How can a small helical protein grip a surface where greasy side chains lie among charged ones, some on helices and others on loops? That is the problem posed by this site on a DUF559 domain-containing protein from Eggerthellaceae. Covering nonpolar surface is generally favorable, but any polar group buried along with it needs a partner to replace the water it loses. Every structure and binding effect here is a computer prediction, not a measurement.

The target sequence: MAMLISGRSALRHIRNERSQRAFPPRTNLRAMPNRFSPPTVSQIDAAQKLLGCRNQPVHCIVSRREDRRKHPDVICHVKSSALARGSFFHHDAELCVSSPEAVFLQIHHSASDIEAIAVGFELCGTYIRVSDEHVIYGIPPVSSVVKIRSYLRRCQHERHAARALRNLDFVCEHSNSIRETALALYLSLPMSRGGAGLPKPILNKSIDVSKLTGVAWREDLRWTDIGWPGLNIGVEYDSDEFHSNPEKLAQDARRRTLLQAAGCEVIVVTNDQFRRISELDKVVKAIYRGMGKYQRCRARGFRLKQAALHKELLRLGR

The starting minibinder, of 65 residues: SETERRIRAQEAEVEQPLTEAEARALLRDAVLLLKEVEAQGGNPDYVDRLQITRYKVAFKLMAMQ

Co-folded model of the target and the binder:
């Protein structure tokens, strides 16, 4: 019987496959309820080779408590109930890997809410976080909020399913970078979680002109990195990483000028501004002013929650 | 000129309330006029104004979704 690689180990595999643009179309068949037996030593070794990592145990799922294997290179998680459709795919005859949707649920076992939400952004976005210090960009999404929600609704009896559904409500699709994810969360999480309390944004919205008009046209109309439908304000993250590309810099400047001329206020946030809460306070105030609103009164303890969130978001963007 | 008059007409139209069908038609008309302007040497004032109109129409279409 195949070993089912799960949780953070499955996430690592998904990231590895995405980085090589080799993540195959999934043919998920429910193998069988409660049929993941103890992993063999050969399977544990194969999983370590697949993951390219031997300094951490491999997380896997087994069907029953007696199916656990005590081995330094594996951590077995018991799932006694039947796995929902879409829980995994076959890598080969010996190894199965949890799907992106199942991984979103499974990481809630050990991840903070912010870390879990950030994984959701990544699965639905165009980047992968290979490590705390290494992010790869320009990678197609492997999931969507609709797909993850559909999976979670099939798993409502599962531990953490309700928490995962609540966290999914904060996930935005189409984030192009971990820095955009961090900024979007800082702006849109409720003040009870230390966020700025802004409405949930849409990220990197574009309009397919050819599709909408039936006229062949060479380019989509691109909005801001972070925007709000029905509001003439948007936010962009100006990362130092892209300053070395003069053509992109010129294109971004022209797009911002056109957006402003069309009546959209564009607020730019730099790395230096993001690192400092005092600078972010000014940015948040400017966004609220551009919306014609004032931020709600801050409850007792907000500053502690804000600082804790900010610190966690800086850790994401390393 | 006739091109200037057409651009001004589109600029006036985008400031009015539009149905989704009207907004799609205006976006189509702005794209066609932009192609025509580009074929005639790409007058930079005309290009910029048509691009601005396209963005304004796009804002309306996004708000309808």
């Amino acid at each position: 019987m195949a070993m089912l690689i799960s949780g953070r180990s499955a996430l690592r595999h998904i990231r590895n496959e995405r980085s090589q643009r080799a993540f195959p179309p999934r043919t998920n068949l429910r193998a069988m309820p409660n049929r993941f037996s103890p992993p063999t030593v050969s399977q544990i070794d194969a999983a370590q080779k697949l993951l390219g990592c031997r300094n951490q145990p491999v997380h896997c799922i087994v069907s029953r408590r007696e199916d656990r294997r005590k081995h330094p290179d594996v951590i077995c998680h018991v799932k006694s109930s039947a796995l929902a459709r879409g829980s995994f795919f076959h890598h080969d005859a010996e190894l199965c890997v949890s799907s992106p949707e199942a991984v979103f649920l499974q990481i809630h076992h050990s991840a903070s809410d912010i870390e879990a939400i950030a994984v959701g952004f990544e699965l639905c976005g165009t980047y992968i976080r290979v490590s705390d210090e290494h992010v790869i960009y320009g990678i197609p999404p492997v999931s969507s909020v609709v797909k993850i929600r559909s999976y979670l609704r099939r798993c409502q009896h599962e531990r953490h399913a309700a928490r995962a559904l609540r966290n999914l409500d904060f996930v935005c699709e189409h984030s192009n970078s971990i820095r955009e994810t961090a900024l979007a969360l800082y702006l849109s999480l409720p003040m009870s979680r230390g966020g700025a309390g802004l409405p949930k944004p849409i990220l990197n919205k574009s309009i397919d002109v050819s599709k909408l008009t039936g006229v062949a046209w060479r380019e989509d109309l691109r909005w801001t990195d972070i925007g709000w439908p029905g509001l003439n304000i948007g936010v962009e993250y100006d990362s130092d990483e892209f300053h070395s590309n003069p053509e992109k810099l010129a294109q971004d400047a022209r797009r911002r000028t056109l957006l402003q001329a069309a009546g959209c206020e564009v607020i730019v946030v730099t790395n230096d501004q993001f690192r400092r809460i005092s600078e972010l306070d000014k940015v948040v105030k400017a966004i609220y002013r551009g919306m014609g609103k004032y931020q709600r009164c801050r409850a007792r303890g907000f500053r502690l929650k804000q600082a804790a969130l900010h610190k966690e978001l800086l850790r994401l963007g390393r | 000129s006739e091109t200037e008059r057409r651009i001004r007409a589109q600029e006036a139209e985008v400031e009015q309330p539009l149905t989704e069908a009207e907004a799609r038609a205006l976006l189509r008309d702005a794209v066609l006029l932009l192609k025509e302007v580009e074929a005639q040497g790409g007058n930079p004032d005309y290009v910029d104004r048509l691009q601005i109109t396209r963005y304004k129409v796009a804002f309306k279409l996004m708000a309808m979704q």

The binder's second helix lies along the target from Thr213 to Arg218. Its third helix spans the target loop around Leu221 and Trp223 and the target helix running from Arg254 to Ala262. Each step mutates the parent sequence, meaning the best design so far, and is judged against it.

Step 1 combines V47I/R54K in the third helix and is predicted to leave binding about the same. Binder Val47 only grazes target Arg254, and isoleucine finds no lasting contact. Lysine at 54 keeps arginine's positive charge and its contact with target Leu221, though not the one with Trp217. Neither mutation is kept.

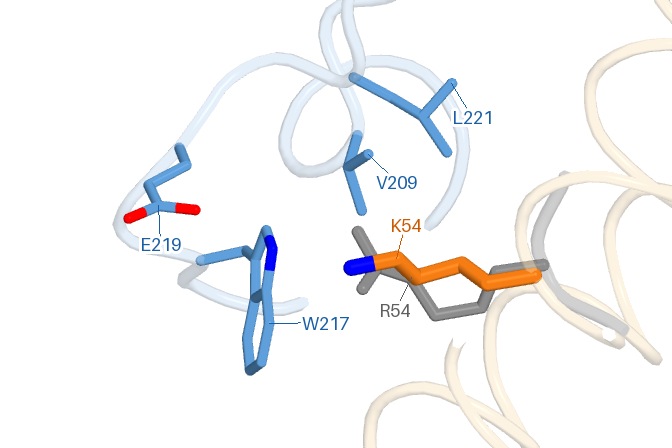
R54K beside target Val209, Trp217, Glu219 and Leu221, with the old side chain gray, the new one orange and target residues blue. Only one of the repeated predictions is pictured each time, with dashes for its possible hydrogen bonds; the discussion ignores those that don't recur across predictions.

Step 2, L34W in the second helix, is predicted to strengthen binding. Both leucine and tryptophan rest against target Trp217, but the broad indole ring probably covers it better. Elsewhere, binder Asp48 and Ile52 gain contact with target Leu258, and binder Tyr55 with target Arg222. L34W enters the parent sequence.

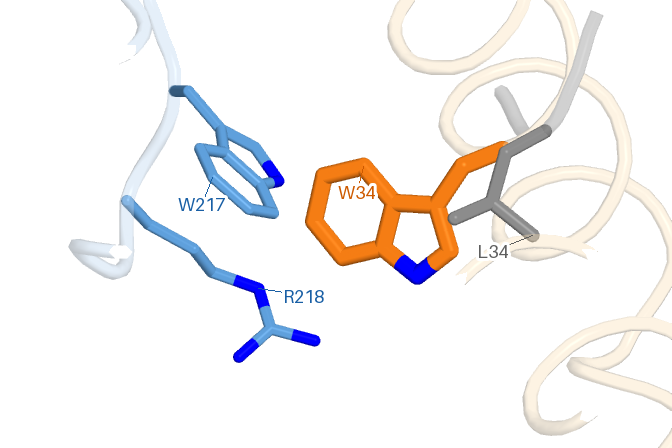
L34W with target Trp217 and Arg218.

In step 3, I52L in the third helix is predicted to weaken binding. Isoleucine touches target Leu258, Ala261 and Ala262, whereas leucine reaches only the alanines. Binder Tyr55 also loses its hydrogen bond to the backbone of target Arg222. Moving the side chain's branch point may be enough to change how the helix sits, and Ile52 stays.

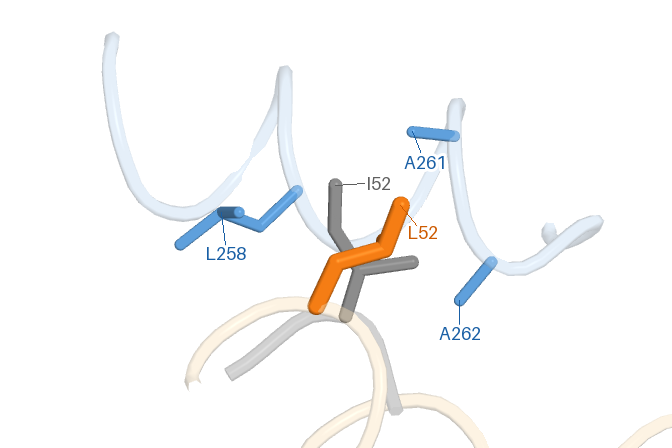
I52L with target Leu258, Ala261 and Ala262.

Step 4 introduces M62Y, near the end of the third helix, and is predicted to strengthen binding. In the parent sequence, methionine meets only target Trp223. Tyrosine keeps that contact and adds Lys205 and Pro229, plausibly because a flat ring fits well against proline and the hydrocarbon stretch of lysine. The mutation is carried forward.

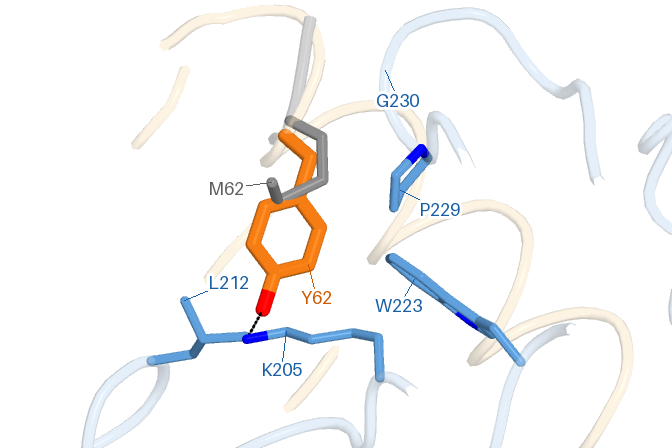
M62Y among target Lys205, Leu212, Trp223, Pro229 and Gly230.

R28K, in step 5, makes no appreciable difference to predicted binding. From the second helix, either side chain lies against target Thr213 and Val215, which suggests that these contacts do not depend on arginine's particular head group. The parent sequence retains Arg28.

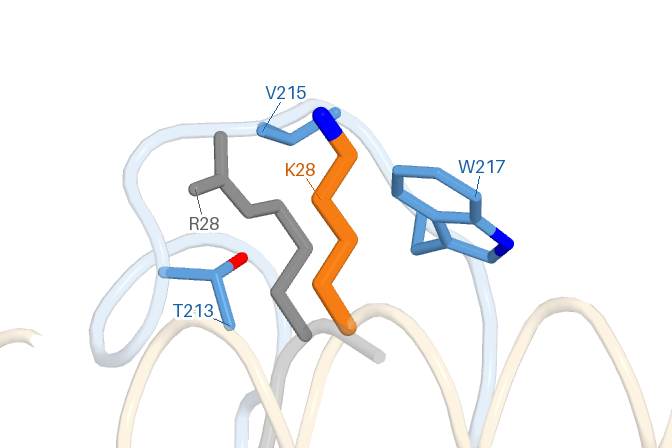
R28K near target Thr213, Val215 and Trp217.

Step 6, Y55H in the middle of the third helix, is predicted to weaken binding greatly. Tyrosine nestles among target Leu221, Leu258, Leu259 and Ala262 and hydrogen-bonds to the backbone of Arg222. Histidine retains only Leu258. Shorter and more polar, it seems unable either to fill this nonpolar hollow or to reach the backbone, so Tyr55 remains.

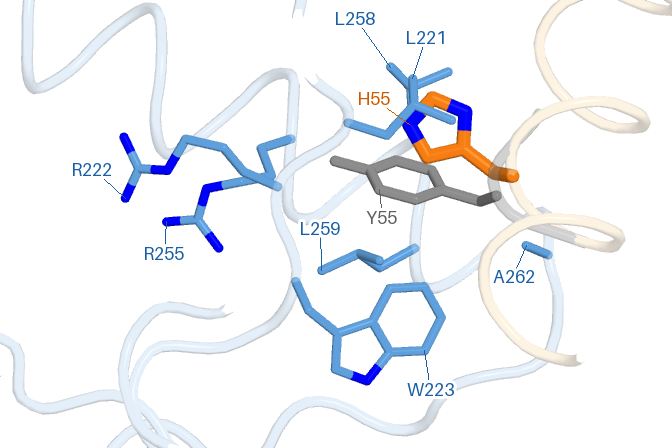
Y55H with target Leu221, Arg222, Trp223, Arg255, Leu258, Leu259 and Ala262.

Step 7 tries D48Q, earlier in the same helix, which is predicted to weaken binding sharply. Aspartate forms a salt bridge with target Arg254 and touches Leu258, while neutral glutamine holds no steady contact. Loss of the charge pair is the likeliest cause, and the mutation is dropped.

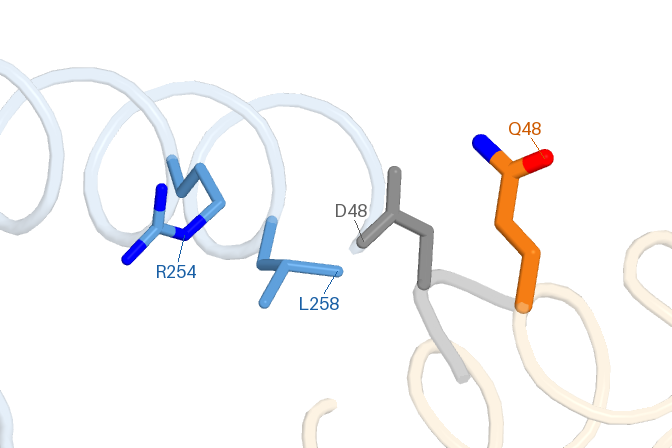
D48Q beside target Arg254 and Leu258.

In step 8, Y62W is predicted to weaken binding. Tryptophan keeps tyrosine's partners and adds target Ile202, Gly227 and Trp228. Farther along the helix, however, binder Asp48 and Ile52 lose target Leu258, and binder Tyr55 loses target Ala262. The bulkier ring may win local contact at the expense of the whole helix's fit. Tyr62 is retained.

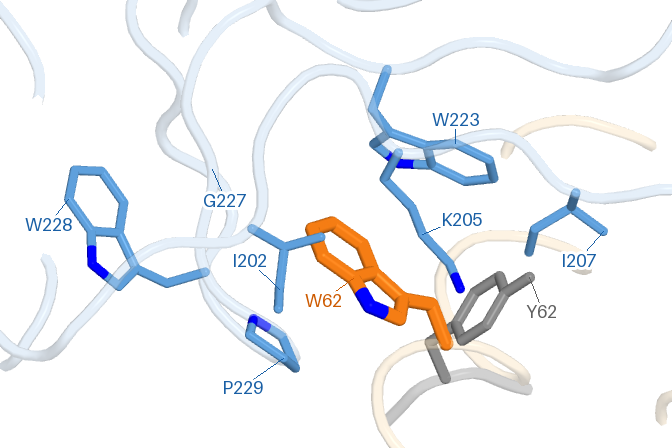
Y62W among target Ile202, Lys205, Ile207, Trp223, Gly227, Trp228 and Pro229.

Step 9 places Q51W in the third helix and is predicted to weaken binding. Glutamine hydrogen-bonds to target Arg254 and touches Leu221 and Leu258. Tryptophan lies on Leu258 and Leu259 without that bond. It also appears to crowd binder Tyr55, one turn away, which loses its backbone hydrogen bond and its hold on target Leu221 and Leu258. Gln51 stays.

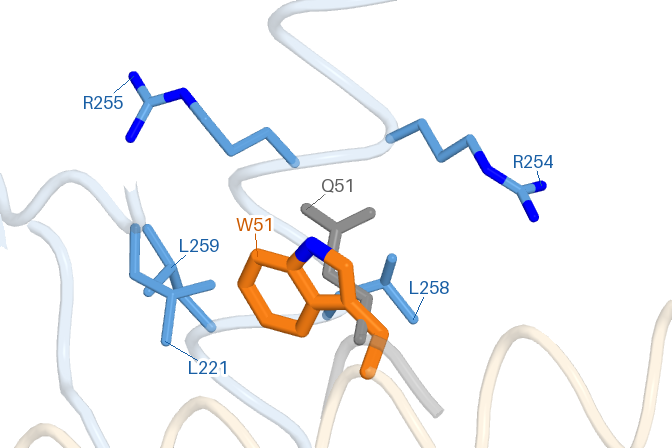
Q51W with target Leu221, Arg254, Arg255, Leu258 and Leu259.

R54M, the mutation in step 10, is predicted to strengthen binding. In the current parent sequence, Arg54 forms a salt bridge with target Glu219. Methionine trades this for contact with target Leu221, which binder Trp34 now reaches too. Lysine also touches Leu221 in step 1, where the paired mutations bring no gain, so the benefit may come from placing an uncharged chain against the leucine. Met54 joins the parent sequence.

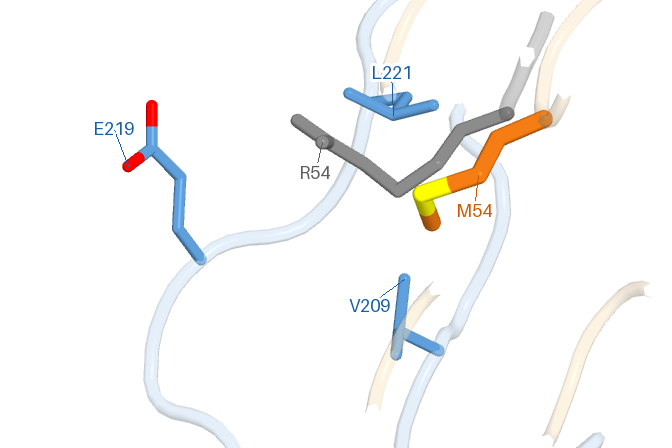
R54M near target Val209, Glu219 and Leu221.

Step 11 applies I52L to this updated parent sequence, where it is predicted to weaken binding greatly. Leucine again keeps target Ala261 and Ala262 but misses Leu258. Binder Asp48 also parts from that leucine, and binder Trp34 and Gln51 lose target Leu221. Since the two side chains are isomers, the repeated result points to shape as the cause. Ile52 is kept.

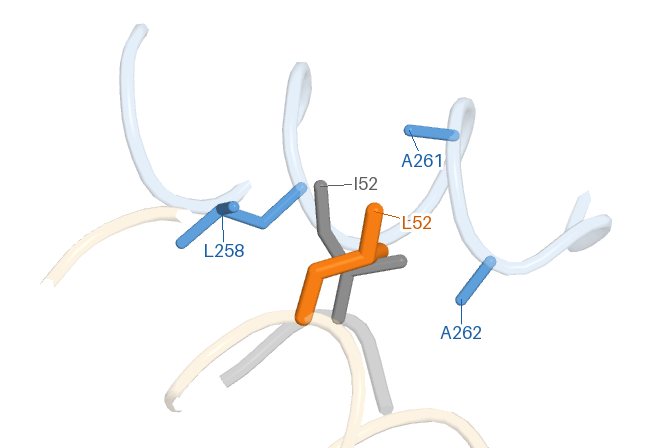
I52L alongside target Leu258, Ala261 and Ala262.

Step 12 pairs K56E/F59L in the third helix, and a large weakening of binding is predicted. Position 56 still touches target Ala262 despite its reversed charge. Binder Phe59 contacts target Trp223, Asn232, Ala262 and Cys264, but the smaller leucine keeps only Trp223. The salt bridge from binder Asp48 to target Arg254 also disappears. Either mutation or both could be responsible, and both are discarded.

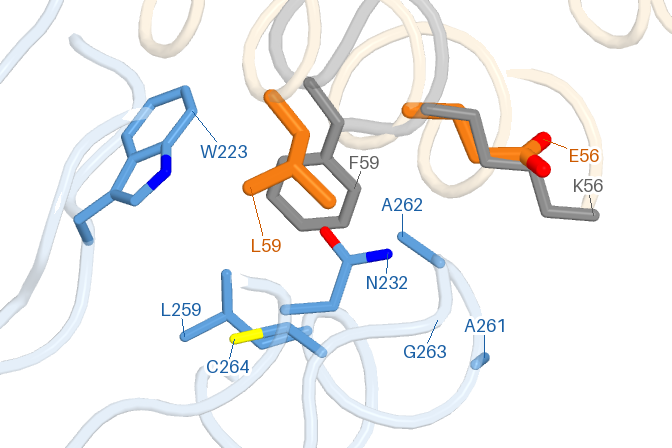
K56E/F59L with target Trp223, Asn232, Leu259, Ala261, Ala262, Gly263 and Cys264.

In step 13, L27F/A63N is predicted to strengthen binding. On the second helix, phenylalanine meets the same target residues as leucine, Leu212 and Thr213, with a larger nonpolar face. On the third, alanine merely brushes target Gly230, whereas asparagine settles against it and hydrogen-bonds to its backbone. Both changes are chemically plausible gains, but their effects cannot be separated. They pass into the parent sequence together.

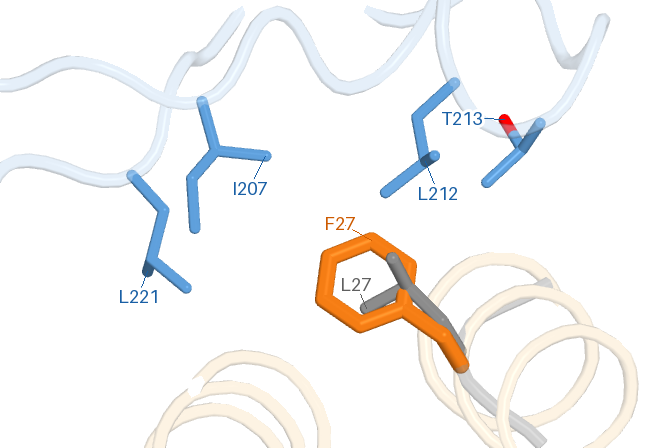
L27F with target Ile207, Leu212, Thr213 and Leu221.

Step 14, Q51L/Y55H, is predicted to weaken binding severely. Leucine at 51 touches target Trp217 and Leu258 but cannot make glutamine's hydrogen bond to Arg254. Histidine at 55 again keeps only Leu258, giving up tyrosine's wider packing and its bond to Arg222. Step 6 suggests that Y55H could account for the loss alone, which leaves the effect of Q51L unknown. Neither is adopted.

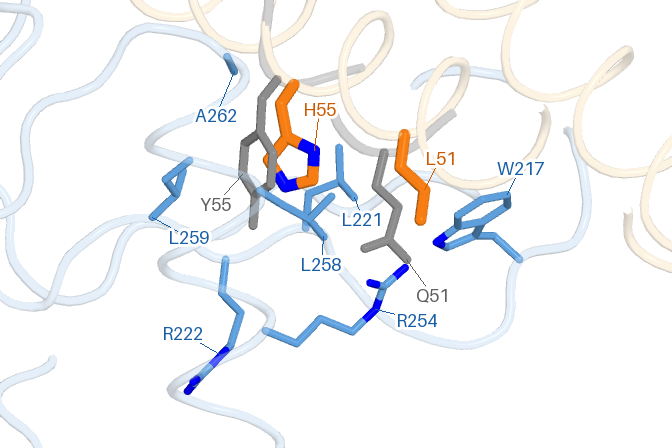
Q51L/Y55H among target Trp217, Leu221, Arg222, Arg254, Leu258, Leu259 and Ala262.

Step 15 brings Y62N, which is predicted to weaken binding. Tyrosine here lies against target Ile202, Lys205, Pro229 and Gly230. Asparagine instead hydrogen-bonds to Lys205 and touches Trp223, while neighboring binder Asn63 loses its bond to target Gly230. The new polar contact apparently does not repay these losses, and Tyr62 stays.

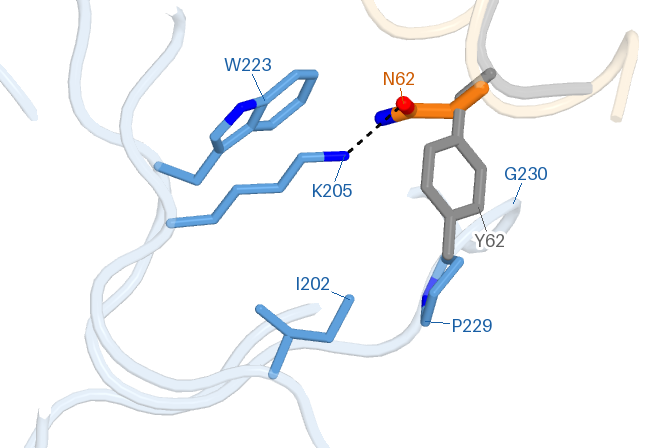
Y62N with target Ile202, Lys205, Trp223, Pro229 and Gly230.

The best design overall is the parent sequence established in step 13. It carries L27F/L34W/R54M/M62Y/A63N, is predicted to bind far more strongly than the starting design, and has a confidently modelled interface.

Its sequence: SETERRIRAQEAEVEQPLTEAEARALFRDAVLLWKEVEAQGGNPDYVDRLQITMYKVAFKLYNMQ

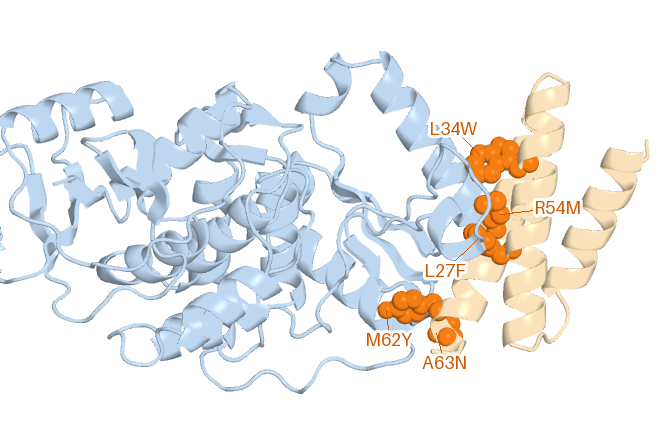
The whole final complex, with the target pale blue, the binder pale orange and the side chains that differ from the start as orange spheres.

For this target, the predictions favor a binder whose third helix sits closely against the surface around target Leu258. On the binder, that means aspartate at 48 to pair with target Arg254, glutamine at 51 to hydrogen-bond to the same arginine, and isoleucine at 52 to reach the leucine. Tyrosine at 55 appears central, combining nonpolar packing with a hydrogen bond to the backbone of target Arg222.

Around that core, the predictions favor tryptophan at 34 against target Trp217, methionine at 54 against target Leu221, and tyrosine at 62 beside target Lys205 and Pro229. Binder Phe27 and Asn63 are supported only as a pair, as is keeping Lys56 and Phe59, while position 28 accepts arginine or lysine. The changes to avoid are glutamine in place of the acid at 48, leucine at 52, smaller polar replacements for the tyrosines, and tryptophan at 51 or 62. Extra bulk and new hydrogen bonds are expected to help most where they leave the core contacts in place.